The target was the protein with UniProt accession Q0ATU2.

Target sequence: MLDKKARIRTSREYRNVFEKGKRLSGRFLIIYYVENALDNNRFGFITNKKIGMAVIRNRIKRQLRAIVREYQGQVKNKHDIVLVARAGIGKSSFEGMEKDYIAIMKKAGLFARNANKID

Starting antibody Fv, with VH and VL each numbered sequentially: VH: QVQLVQSGAEVKKPGASVKVSCKASGYTFTSYDINWVRQATGQGLEWMGWMNPYSGNTGYAQKFQGRVTMTRNTSISTAYMELSSLRSEDTAVYYCARDLSYYETSYFDYWGQGTTVTVSS VL: QSVLTQPPSVSAAPGQKVTISCSGSSSNIGDNYVSWYQQLPGTAPKLLIYDNDERPSGIPDRFSGSKSGTSATLGITGLQTGDEADYYCGTWDSSLSAEYVFGGGTKLTVL

Predicted complex (target, then binder):
Amino acid sequence: MLDKKARIRTSREYRNVFEKGKRLSGRFLIIYYVENALDNNRFGFITNKKIGMAVIRNRIKRQLRAIVREYQGQVKNKHDIVLVARAGIGKSSFEGMEKDYIAIMKKAGLFARNANKID
Amino acid sequence: QVQLVQSGAEVKKPGASVKVSCKASGYTFTSYDINWVRQATGQGLEWMGWMNPYSGNTGYAQKFQGRVTMTRNTSISTAYMELSSLRSEDTAVYYCARDLSYYETSYFDYWGQGTTVTVSS
Amino acid sequence: QSVLTQPPSVSAAPGQKVTISCSGSSSNIGDNYVSWYQQLPGTAPKLLIYDNDERPSGIPDRFSGSKSGTSATLGITGLQTGDEADYYCGTWDSSLSAEYVFGGGTKLTVL
């Protein structure tokens, strides 16, 4: 579970990322990201209400949070990062979402090169 | 400049169908959903459904399920709404409106000019 | 009957302030961002407020929005005759098949 300090919590914080940040699209996800003035990263998660019922959206959010938690130690600090679920994500597997996240984060240059797991 | 331009007014008899078009310009058509909203004379706004131009997926209001079909042709950046089994109470102005496909907040930032559909015998 | 309840009409003099309420439930206003739309006579609706309290470019700051619990409020100060319009709140509702809902609308008259 992500620490409270590692969460984007207000609509204004989300809007700053959308307005000021860069955007990259993957198969199941879109990320928006921008440098912040903190010493840490913050993550936000958005599922489109049009995907369907709340139970499906909550499952997707839980899966995305688990993925982000697994790799958060490899992410360069001082970034606000919002993951947006694309239409059709409900048909993806956990492994499919995970691969998509890794690919997007690499394209964005957000993984630290020398951050091996021994840190 | 973002623009949504709709097809012209229609007069139909009860039991017929109507298909309204909405041509988009000034933005990437497949990056935003198209919603359809109608308004009978002197009445409020009534949401009918959304259509994702990238995937073709739709979500219809329960009231219109079974009577409405929302489609698109991405090569000409055009969305369509077809309403079948028309009744006199379907007489309204029909609007297309754009929202952000991948954003949880839903707001319609640009609207078409509206298409008047009159259903009378 | 509208899921979101608005007063049918409000009025005030030029230069004055008016508020328009929008009452809903936890499954709509409580859980979701609220938007407001202005519809001038004979025209399509126009986005006035989004995400509870944000203004799109070109909307003057005399228009404001807020949300508390299951209610939202549109505030208009410095009323002008050009503000005569119908005003609608709108939001997503999760209690049904994930439908978007509008309030019944409020007719503003500037006297």

Every structure and outcome described here was predicted by a model, not measured in an experiment.

The first design, VH E104N, modelled in complex with the target, seemed just as poor a binder as the starting baseline. The substitution removed a negative charge from CDR-H3, but neither version settled into a reliable binding position.

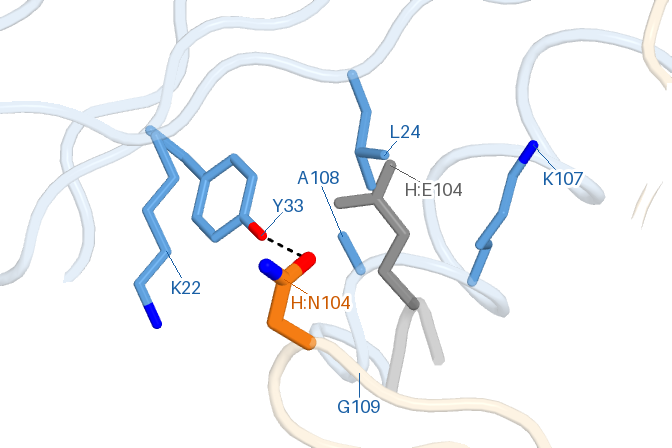
VH E104N (old side chain gray, new orange) with target K22, L24, Y33, K107, A108 and G109 (blue), the old binder superimposed on the new pose. Each close-up shows one of several predicted models, with close polar atoms joined by dashes; the text counts only contacts that most of the models share.

Under VH S101E and VL E54K, the predicted affinity did not move. An acid entered CDR-H3 and a charge was reversed in CDR-L2, yet the antibody's placement remained too uncertain to assign contacts.

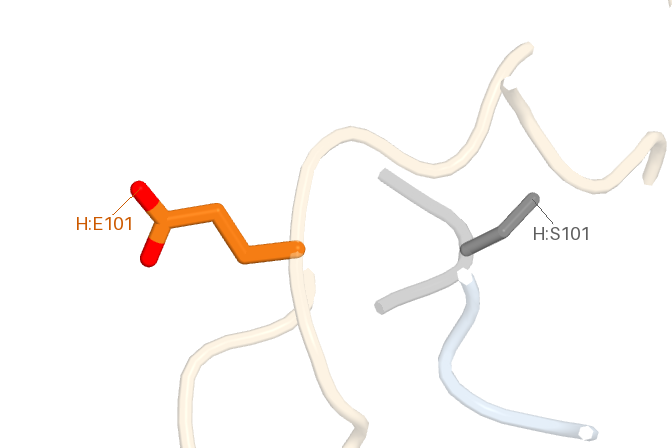
VH S101E, the old binder superimposed on the new pose, with no target residue near enough to draw.

Following VH N57Y, the antibody was predicted to bind far more tightly. A defined complex emerged, with the CDR-H2 tyrosine lying against target F28, G88 and K91. Its broad ring probably covered this patch of aromatic side chain, backbone and lysine methylenes better than a short amide could. This design became the baseline.

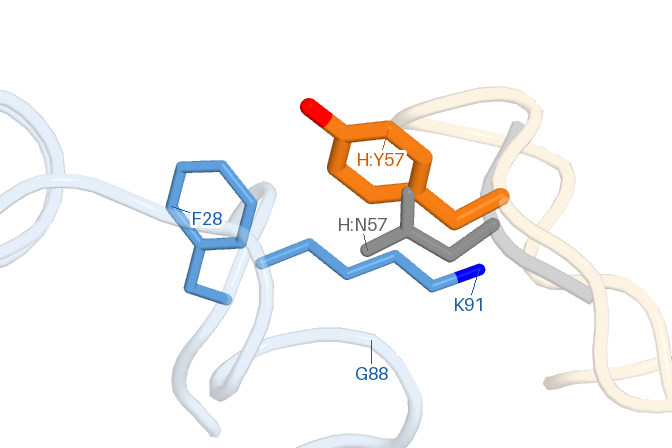
VH N57Y with target F28, G88 and K91, the old binder superimposed on the new pose.

The complex carrying VH Y57N, VH S106A and VL E54K was computed to hold together far less tightly than the baseline. Previously, VH Y57 had covered its patch and VH S106 had hydrogen-bonded to target K50, while VL E54 had no regular partner. With ring and hydroxyl both gone, no dependable binding mode remained, though no single substitution could be blamed.

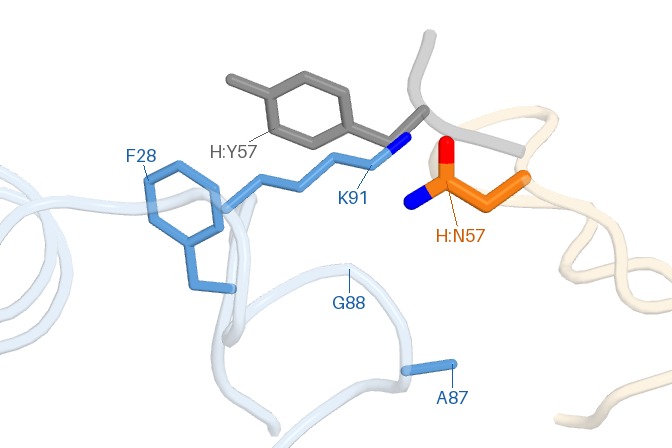
VH Y57N with target F28, A87, G88 and K91.

For VH Y57N, VH S106P and VL E54K, the predicted verdict on binding was strongly unfavorable. Proline, like alanine, had no hydroxyl to offer target K50, and it would also have constrained CDR-H3. The complex again became ill defined, although the lost tyrosine might have sufficed for that.

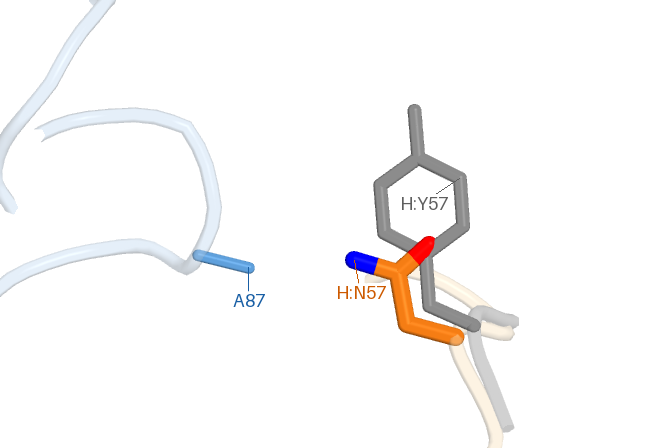
VH Y57N with target A87, the old binder superimposed on the new pose.

With VH Y54W, VH Y57N and VL E54K, binding was expected to be far weaker than the baseline's. Tryptophan rested on target G26 and R27 as tyrosine had, but VH N57 only grazed target F28, G88 and K91. VL K54 brought a positive charge near target R15, and VH S101 lost its hydrogen bond to target K50. The reversion to VH N57, shared by all three setbacks, was their likeliest common cause.

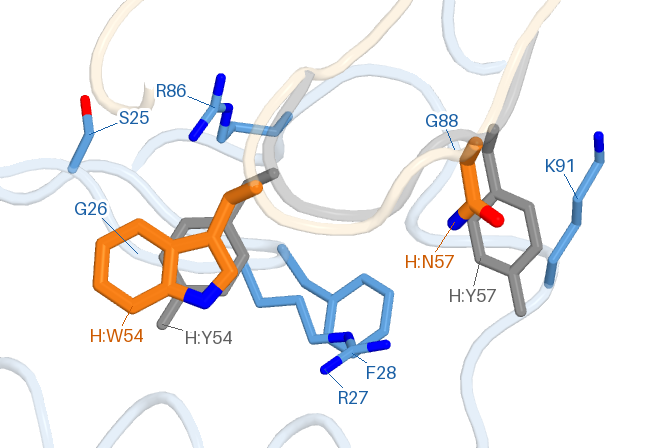
VH Y54W and Y57N with target S25, G26, R27, F28, R86, G88 and K91.

The design combining VH S31G, L100Y and E104Q with VL E54K, modelled with the target, seemed a stronger binder. VH Q104 settled against target I46, where glutamate had only skimmed I46 and N48; a neutral amide is generally easier to place beside a hydrocarbon. Nearby, VH Y102 gained packing with target R15 and E19 and a hydrogen bond to the latter.

Other changes looked less helpful. VH G31 kept a backbone hydrogen bond to target R23 but not S25. VH Y100 merely brushed target R23 and Y32, whereas leucine had leaned on R23, and VL K54 again approached target R15. Hydrogen bonds to target S11, K50 and K91 were also lost. The gain thus belonged to the four substitutions jointly, and all entered the baseline.

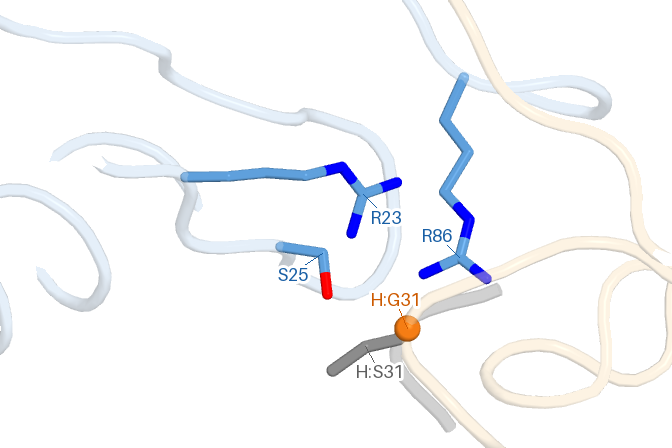
VH S31G with target R23, S25 and R86.

Under VH Q104E and VL D31T, the computed affinity stayed about level, and the baseline was kept. Glutamate loosened the contact with target I46. In CDR-L1, threonine replaced a salt bridge to target K49 with hydrogen bonds, including one through the backbone, suggesting that a neutral polar partner could also satisfy this lysine.

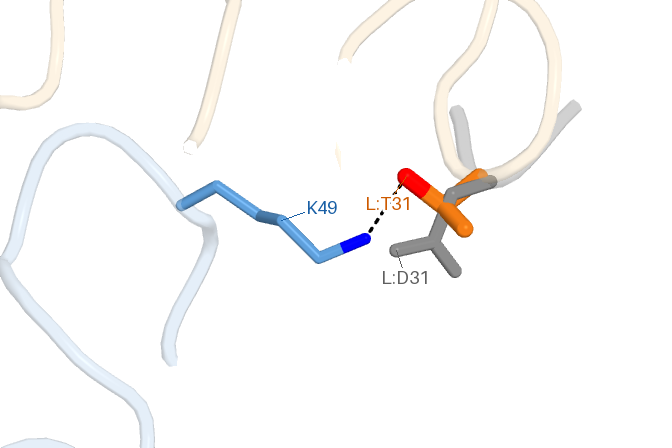
VL D31T with target K49.

Following VH Q104E and VL E99G, the prediction was that binding probably weakened. VH E104 again made only glancing contact with target I46 and N48, while VL position 99 had no lasting target contact as either residue. Glycine may have made its loop more flexible, but the contacts did not explain the difference from the preceding design.

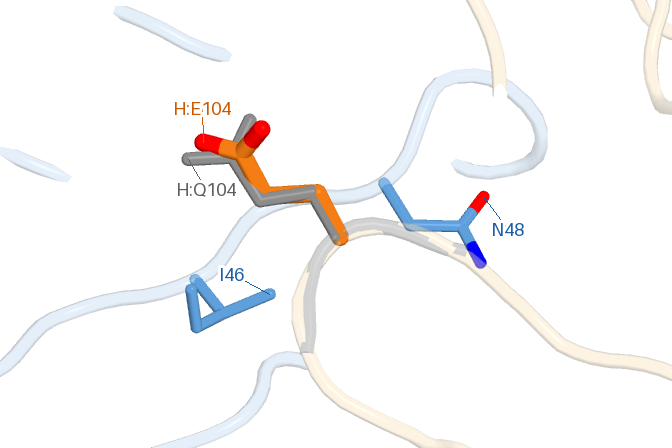
VH Q104E with target I46 and N48.

The complex carrying VH Q104E and S106G was modelled as far weaker than the baseline. Contact between VH position 104 and target I46 vanished, as did the serine's hydrogen bond to target K50, and VH Y102 let go of target R15 and E19. Since Q104E had cost much less in other company, glycine was the likelier cause, perhaps unsettling CDR-H3 as well as removing a hydroxyl.

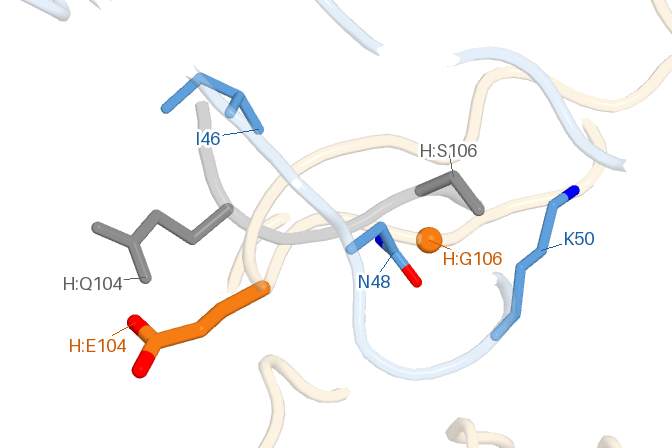
VH Q104E and S106G with target I46, N48 and K50.

For VH Y110V with VL N32T and S94D, the predicted verdict was favorable. VL D94 in CDR-L3 retained serine's packing against target K49 and added salt bridges to K49 and R57. VL T32 lay against target K49 much as asparagine had, and VH position 110 had no consistent target contact before or after. An acid pairing with two basic side chains was the most plausible source of the gain, although it was not tested alone. All three substitutions were carried forward.

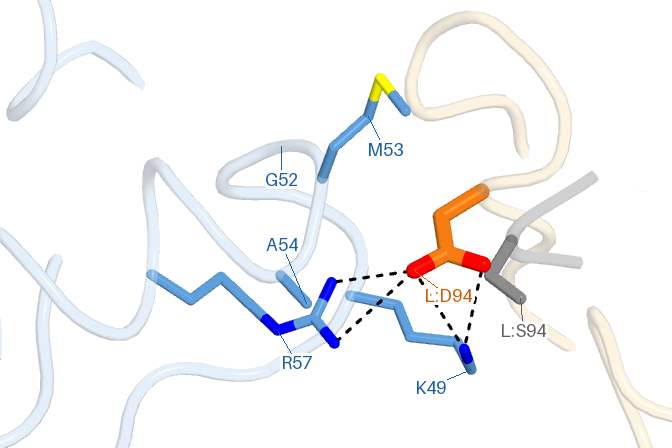
VL S94D with target K49, G52, M53, A54 and R57.

With VH S55A, binding was expected to be on par with the baseline's, and serine was retained. Either small residue fitted against target R27, so the hydroxyl appeared dispensable. Elsewhere, the salt bridge from VH D33 to target K50 and a backbone hydrogen bond that VH G31 had regained with target S25 disappeared without evident cost.

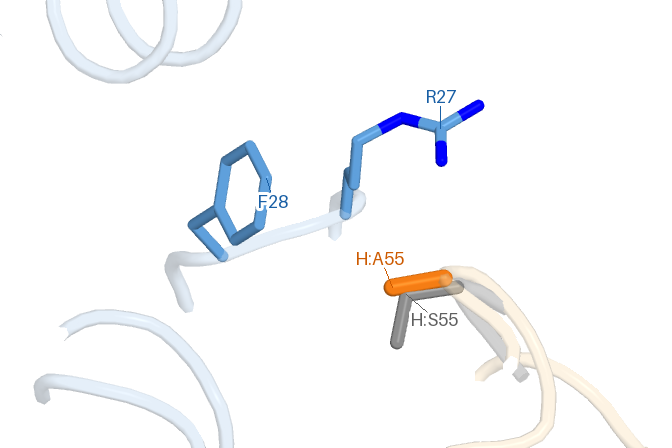
VH S55A with target R27 and F28.

The design with VH Y103V and VL W92Q, modelled with the target, seemed a far weaker binder. VH Y103 had nestled among target S11, Y14, R15 and I46, and VL W92 had lain against target K50. Without them the antibody could not be placed reliably. Valine and glutamine presumably could not replace those broad aromatic faces, though the two losses could not be separated.

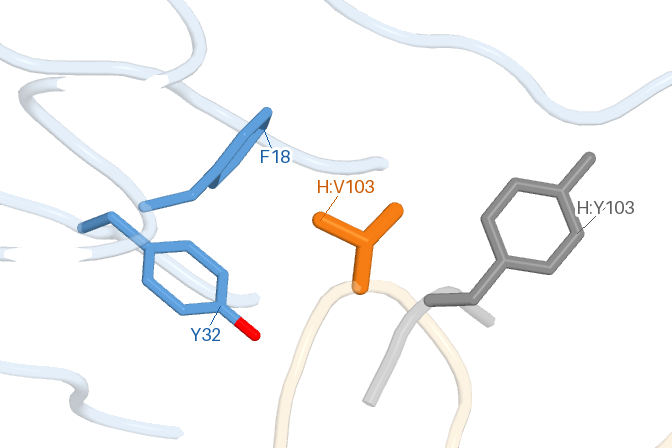
VH Y103V with target F18 and Y32, the old binder superimposed on the new pose.

Under VH Y57E and Q104E, the predicted affinity hardly shifted, and the baseline stood. VH E57 gave up tyrosine's contact with target F28 but stayed against G88 and formed a salt bridge with K91. That ion pair may have compensated for the missing ring, as neutral asparagine could not. VH E104 this time kept the packing against target I46, and VL D51 gained packing against target R15.

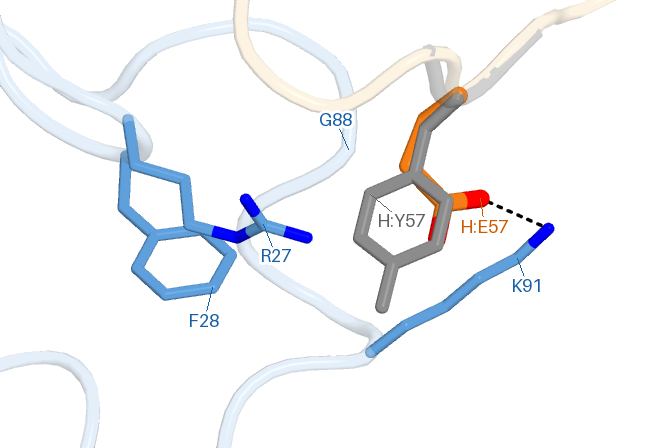
VH Y57E with target R27, F28, G88 and K91.

Following VH Q104E with VL T32N and D94S, the antibody was predicted to bind slightly less tightly. VL S94 still touched target K49, but the salt bridges to K49 and R57 were gone. VL N32 and VH E104 only skimmed their partners. New backbone hydrogen bonds, from VH T105 to target N48 and VL D31 to target K49, may have softened the loss.

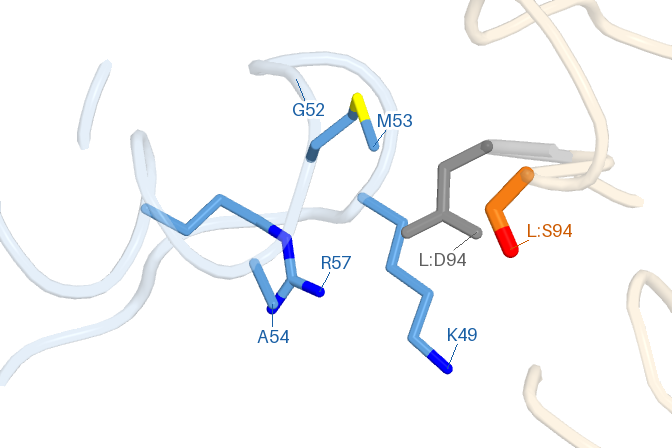
VL D94S with target K49, G52, M53, A54 and R57.

The best design overall carried VH S31G, N57Y, L100Y, E104Q and Y110V with VL N32T, E54K and S94D. It had a confidently modelled interface and was predicted to bind far better than the start.

Final sequence: VH: QVQLVQSGAEVKKPGASVKVSCKASGYTFTGYDINWVRQATGQGLEWMGWMNPYSGYTGYAQKFQGRVTMTRNTSISTAYMELSSLRSEDTAVYYCARDYSYYQTSYFDVWGQGTTVTVSS VL: QSVLTQPPSVSAAPGQKVTISCSGSSSNIGDTYVSWYQQLPGTAPKLLIYDNDKRPSGIPDRFSGSKSGTSATLGITGLQTGDEADYYCGTWDDSLSAEYVFGGGTKLTVL

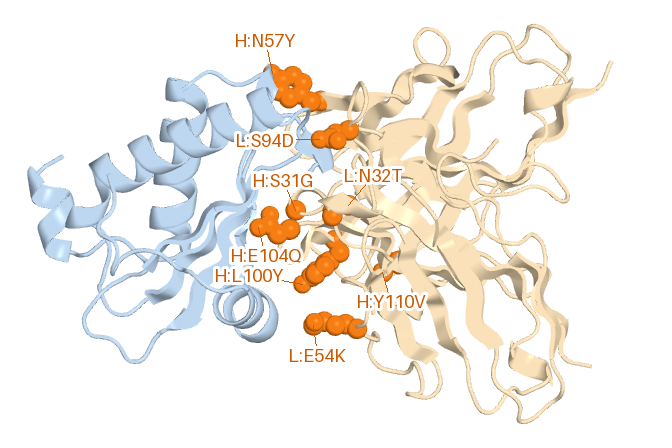
The whole final complex, with the target pale blue, the binder pale orange and side chains differing from the start as orange spheres.

The predictions favored a binder that met this basic target with aromatic faces and well-placed acids. VH position 57 was served by tyrosine across target F28, G88 and K91, or apparently by glutamate paired with K91. VH Y102 and Y103 covered the target helix around R15, and VL W92 flanked target K50. Salt bridges joined VH D33 and D99 to target K50, VH D33 to target R86, VL D51 to target R15, and VL D94 to target K49 and R57. Glutamine at VH 104 met target I46 more consistently than glutamate did, and serine was the safest choice at VH 106, although its hydrogen bond was not evident in the final model. Alanine at VH 55 and threonine at VL 31 appeared tolerable.

The predictions argued against asparagine at VH 57, glycine at VH 106 (at least alongside VH E104), and removing the rings of VH Y103 and VL W92 together.